# Editing a nanobody against a RusA endonuclease

We start with a 115-residue nanobody that rests its CDR2, its CDR3 and a good part of its framework against the target, a RusA family crossover junction endodeoxyribonuclease from Deinococcus. Every structure and binding outcome here is a prediction, with no measurement behind it.

Our target: MQTNDVIFEMVLPRRPVSYNARGRPGYRRWKDYIINHAKILWRESILEGSDYYFQIIYICHENPVDVDNIIKGVQDALVGVLYADDVNISDISAHRRFTSEKIIIEELPDKLRNELDNRQQMADTVYFRLCKSRGIGSFT

Our starting nanobody: QVQLVESGGGLVQAGGSLRLSCAASGFTSRIDVWYWYRQAPGKEREWVAAINTRRDVTEYADSVKGRFTISRDNAKNTVYLQMNSLKPEDTAVYYCYVQYKNSYWGQGTQVTVSA

Here is the predicted structure of the unmutated complex.
Amino acid sequence: MQTNDVIFEMVLPRRPVSYNARGRPGYRRWKDYIINHAKILWRESILEGSDYYFQIIYICHENPVDVDNIIKGVQDALVGVLYADDVNISDISAHRRFTSEKIIIEELPDKLRNELDNRQQMADTVYFRLCKSRGIGSFT
Amino acid sequence: QVQLVESGGGLVQAGGSLRLSCAASGFTSRIDVWYWYRQAPGKEREWVAAINTRRDVTEYADSVKGRFTISRDNAKNTVYLQMNSLKPEDTAVYYCYVQYKNSYWGQGTQVTVSA
């Protein structure tokens, strides 16, 4: 929707790890990767408000992680970095597209478009952003 | 036109040190955030370190904390990765990465740590 209300966004040029792998070392490394990337970019106070919109776009070369299994890991990793509790996220969207699909790149967030335009050999990319939520009618 | 060039890789014994450099050219404005990634054969590329040069903040992967230090020379548009106490597990091609207007990857520099 509107990019003018984006509070925070990141592009992660790597494959996500499914929430179903929680308890395994690879999942912990994935969460630490998100935490550390968010910490380098976000040096502000923990957000105090509520009613946030969280969006994920997953660009997959092959053998996708189910998109719903990416959401929780990313949201949890940001607790204590962006916000105190992910209960304050009231809206969520998650999207998976293959690199082989026709993607209208002008409709993508600039950071994601730029990453896809300049990838040499990387297949998978995860983008996310946090925004203010909108009225429920804007989703219908 | 826009380039990132890594240098400083090589062969070193376990416990040794190397200093990597990444020099940027062709960029028209300041690069605020720089990253080091590495890729061992048969593995996915993994993040190593990052520096935000505007806020003077660094972050490191747990596997390298205390051994590696990222730094910069803004006048030369260059970042460095000082790697101490090297282990065979650090063997990889090391890449410089930035997200400026577009994303840019360097071509990589090989680091090999022998037992």

Numbering runs sequentially along each chain, not by an antibody scheme. The binder's Y35, Y37 and W47 meet the target helix carrying Y33 and H37, while CDR2 gathers around target I40 and R43. CDR3 reaches target V11 and P13 and the helical residues N114, E115 and N118. Each design is built on the current lead, which for now is this sequence.

## A50→V and S103→H

The binder bearing A50→V and S103→H is predicted to stick far less well than the current lead. In the lead, A50 of CDR2 sits against target I40, and S103 of CDR3 hydrogen-bonds to target E115. Larger side chains might crowd either spot, but the variant has no reliable pose to inspect. We keep neither edit.

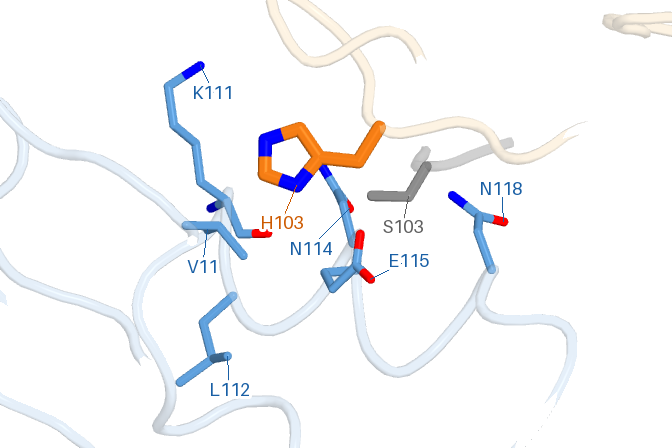
S103→H near target N114, E115 and N118, with the old side chain gray, the new one orange and target residues blue. Throughout, dashed lines are the polar contacts of just the one model drawn; some don't hold up in repeat predictions, and the text doesn't count them.

## Q99→Y and Y100→D

With Q99→Y and Y100→D in place in CDR3, predicted binding is stronger than for the current lead. Tyrosine keeps the hydrogen bond that Q99 makes to the backbone of target V11, and adds packing against target V11, L41 and K111. Position 100, previously without a stable contact, now bonds through its backbone to target K111. Elsewhere, binder V33 meets target I40 and binder W105 bonds to target E115. A ring covering nonpolar surface plausibly helps, though we cannot separate the edits. Both carry forward.

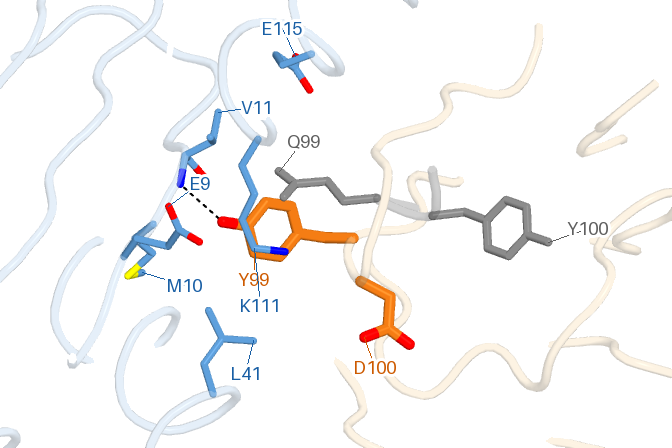
Q99→Y and Y100→D with target V11, L41 and K111.

## I51→Y and Y104→R

The variant with I51→Y and Y104→R should bind much less tightly than the current lead. Position 51 only grazes target I40 either way. R104 turns a glancing contact with target N118 into a hydrogen bond, but binder V33 leaves target I40 and binder N102 loses a bond to target N114. Perhaps the bulky Y51 disturbs the nanobody's own packing. The lead stands.

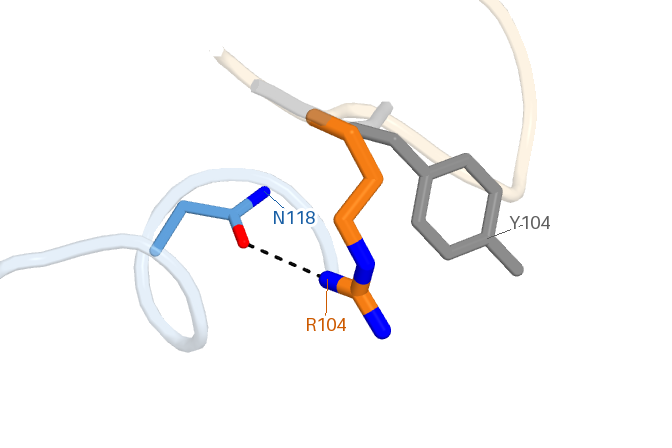
Y104→R beside target N118.

## Y35→F and R55→Y

Once Y35→F and R55→Y are in the sequence, affinity is expected to be much higher. F35, in CDR1, sheds a hydroxyl and still rests on target H37. In CDR2, Y55 gives up arginine's salt bridge to target E44 but stays against target R43, where a neutral ring may be a better neighbour than another positive charge. Farther away, binder S103 gains hydrogen bonding to target N114, and the backbone of binder G106 to target Q120. The pair joins the lead.

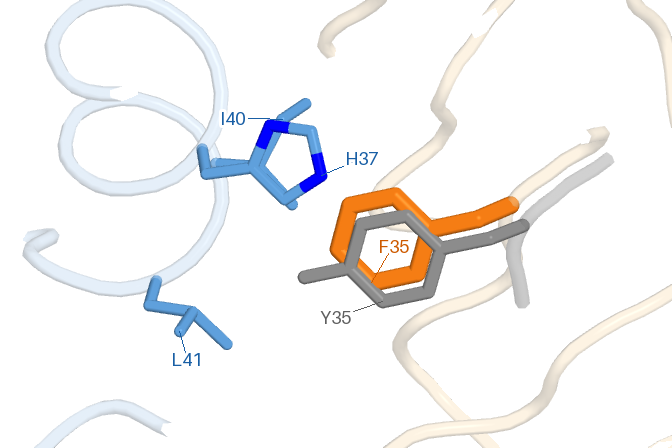
Y35→F among target H37, I40 and L41.

## I51→V and Y104→Q

In this model, I51→V and Y104→Q appear to leave the binder worse at binding. Valine, like isoleucine, hardly reaches target I40. In the current lead Y104 lies against target N118, which glutamine merely brushes, and binder N102 also loses its packing on target N114. That suggests a looser CDR3, and we leave both edits behind.

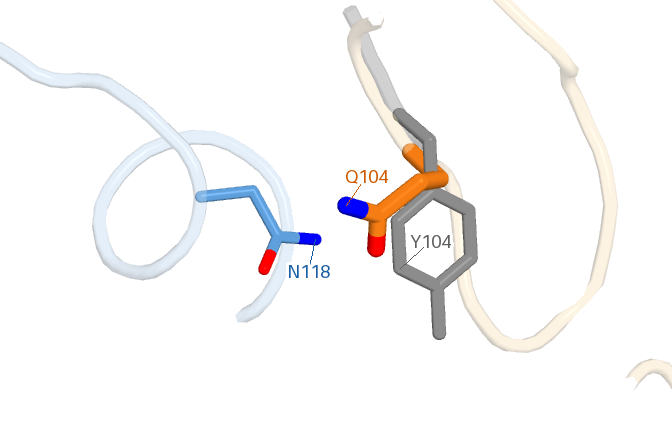
Y104→Q next to target N118.

## V57→Y and N102→L

The binder bearing V57→Y and N102→L is predicted to stick about as well as the current lead. V57, in CDR2, touches only target R43, whereas tyrosine spreads across K39 and I40 too. L102 still touches target N114, but its side chain cannot hydrogen-bond, and binder G106 loses its bond to target Q120. Gains and losses may cancel. The lead is unchanged.

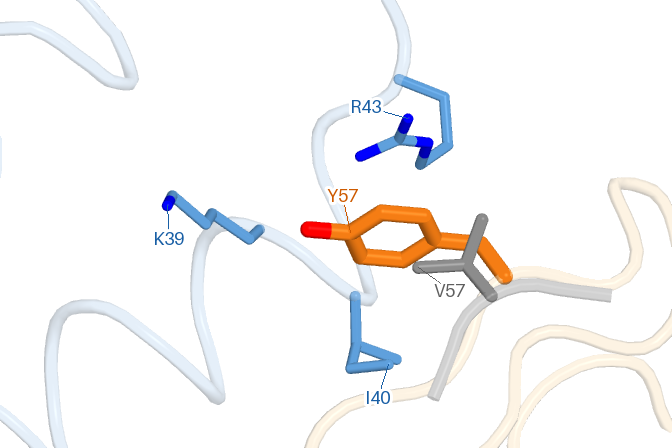
V57→Y with target K39, I40 and R43.

## V57→Y and S103→T

With V57→Y and S103→T in place, computed binding is stronger than for the current lead. Y57 again covers target K39, I40 and R43, and threonine preserves serine's hydrogen bonds to target N114, E115 and N118. The broader packing may pay off now that N102 is retained, or threonine's branch may steady CDR3. Neither edit is tested alone, and we carry both forward.

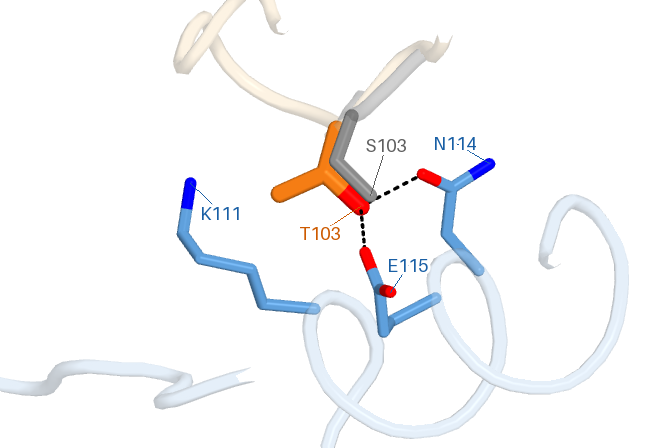
S103→T near target K111, N114 and E115.

## F35→Q and N102→S

The variant with F35→Q and N102→S should bind far less tightly than the current lead. Q35 trades ring packing on target H37 for a hydrogen bond, while S102 stays against target N114. Binder Y99 gains a bond to the backbone of target E9, but contacts with target N36, E115 and Q120 drop away. A hydrogen bond seems a poor substitute for the ring, although serine may share the blame. Neither edit stays.

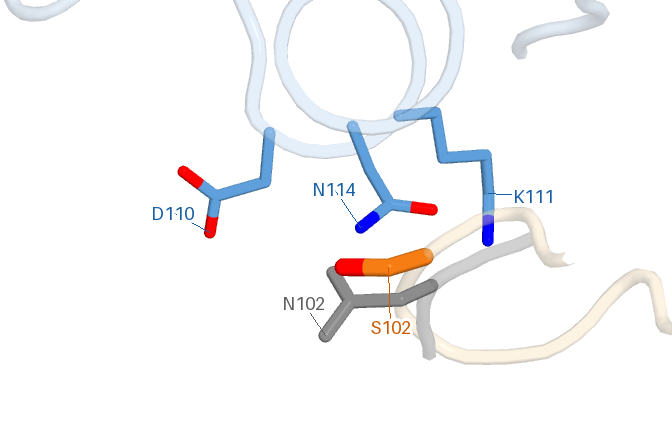
N102→S with target D110, K111 and N114.

## Y57→K and Y99→W

Once Y57→K and Y99→W are in the sequence, predicted affinity is lower. Lysine lets go of target K39 and I40 and brings a positive charge close to target R43. Tryptophan packs more widely, adding target M10 and V11, but lacks tyrosine's bond to the V11 backbone. Either change could explain the drop, and the lead holds.

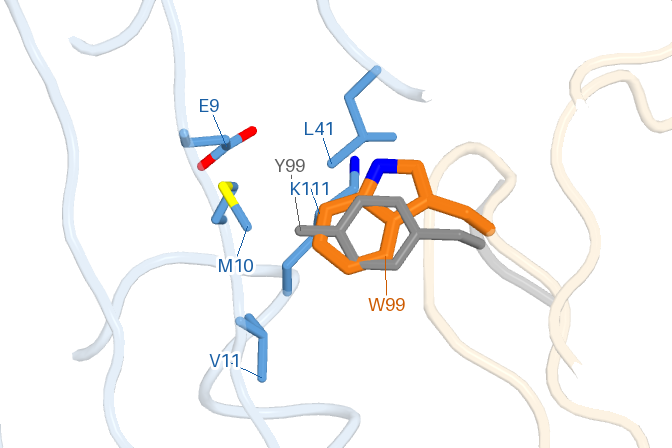
Y99→W among target M10, V11, L41 and K111.

## F35→G and Y57→P

In this model, F35→G and Y57→P appear to leave the binder much worse at binding. Glycine has no side chain to offer target H37, and binder Y37 loses its bond to that histidine as well. Proline keeps only target R43 of tyrosine's partners and may strain the backbone, while binder Y55 slips off that arginine. New contacts, such as binder E44 on target R15, apparently do not compensate. We discard the pair.

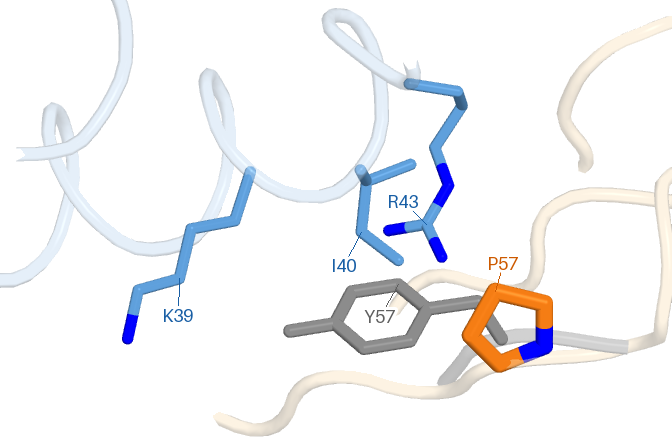
Y57→P beside target K39, I40 and R43.

## Y57→H and Y97→F

The binder bearing Y57→H and Y97→F is predicted to stick less well than the current lead. The smaller histidine holds target I40 and R43 but misses K39, which binder E59 picks up. In CDR3, F97 still rests on target P13, yet loses both packing and hydrogen bonding to target E115. This hints that Y97's hydroxyl is useful. Both tyrosines remain.

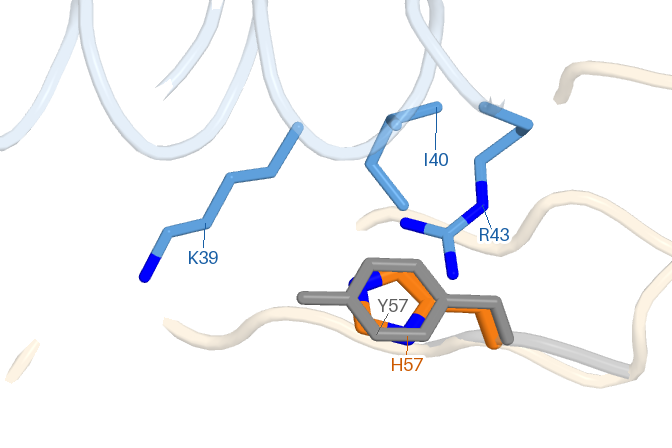
Y57→H near target K39, I40 and R43.

## Y99→F and K101→F

With Y99→F and K101→F in place, modelled binding is far weaker than for the current lead. F99 lies against target V11, L41 and K111, but has no hydroxyl for the V11 backbone. Position 101 keeps its backbone bond to target K111, and its new ring finds nothing to pack against. Binder Y97 also loses packing on target E115. The missing hydroxyl is a plausible cause, though F101 may contribute. We keep the lead.

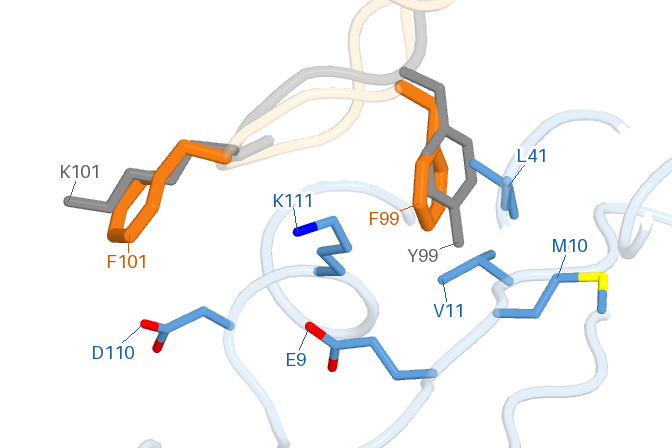
Y99→F and K101→F with target V11, L41 and K111.

## F35→G and T103→K

The variant with F35→G and T103→K should bind much less tightly than the current lead. The nanobody now sits differently altogether. G35 makes no lasting contact, and K103 abandons target N114, E115 and N118 to skim target R43 and E44. Losing both the ring on target H37 and threonine's bonds probably unseats the earlier pose. Neither edit is kept.

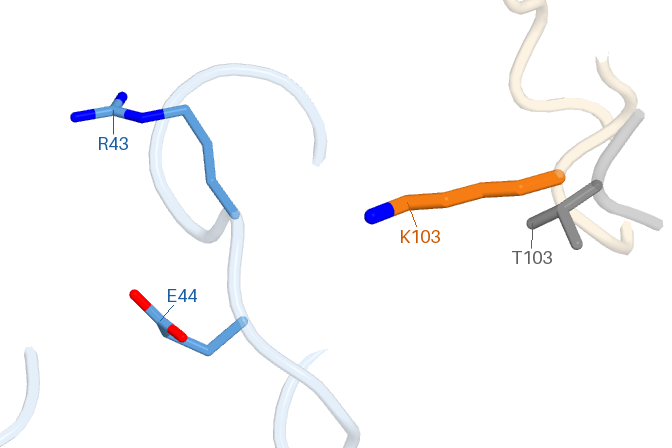
T103→K near target R43 and E44, with the old binder laid onto the new pose.

## I51→L and Y97→K

Once I51→L and Y97→K are in the sequence, affinity is expected to be far lower. In the current lead, I51 scarcely meets target I40, while Y97 engages target P13 and E115. Losing that tyrosine is the likelier cause, but without a dependable pose, contacts cannot settle it. The lead stays.

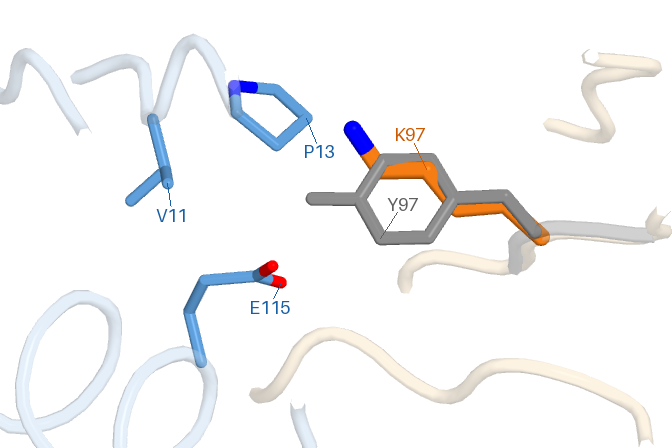
Y97→K near target V11, P13 and E115, with the variant laid onto the earlier design's pose.

## N102→A and Y104→H

In this model, N102→A and Y104→H appear to leave the binder no better or worse at binding. Alanine still touches target N114, and position 104 shifts its faint contact from target N118 to N114. Binder T103 gains a bond to the backbone of target K111, while bonds to target N118, Q120 and Q121 disappear, suggesting that they add little. We retain the current lead.

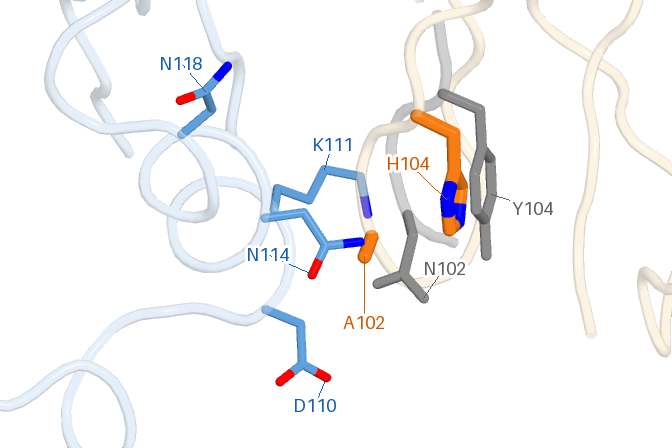
N102→A and Y104→H with target K111, N114 and N118.

## What this target wants

The best design overall carries Y35→F, R55→Y, V57→Y, Q99→Y, Y100→D and S103→T. It has a confidently modelled interface and is predicted to bind far better than the start.

Its sequence: QVQLVESGGGLVQAGGSLRLSCAASGFTSRIDVWFWYRQAPGKEREWVAAINTRYDYTEYADSVKGRFTISRDNAKNTVYLQMNSLKPEDTAVYYCYVYDKNTYWGQGTQVTVSA

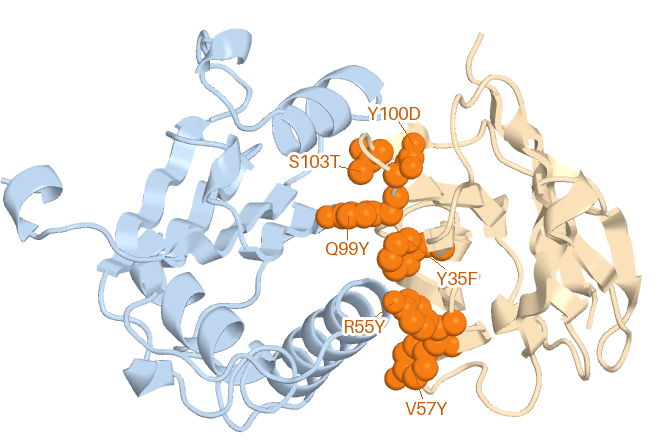
The whole final complex, with the target pale blue, the binder pale orange and side chains that differ from the start as orange spheres.

Because the edits come in pairs, lessons about single positions are inferences. Along the target's stretch from Y33 to R43, the predictions favor aromatic binder residues: F35 on target H37, Y55 on target R43, and Y57 across target K39, I40 and R43. The binder's Y37 and W47, never edited, complete that face.

In CDR3, they favor side chains that pair a close fit with a hydroxyl. Binder Y97 spans target P13 and E115, binder Y99 covers target L41 and K111 while bonding to the V11 backbone, and a compact T103 bonds to target N114 and E115. Binder positions 102 and 104 tolerate some substitutions.

The predictions disfavor designs that remove the ring at binder position 35, replace tyrosine at 57, 97 or 99, put a bulky residue at 103, or bring a positive charge beside target R43. Every design altering binder I51 also fares worse, although that residue hardly touches the target, so it is best left alone.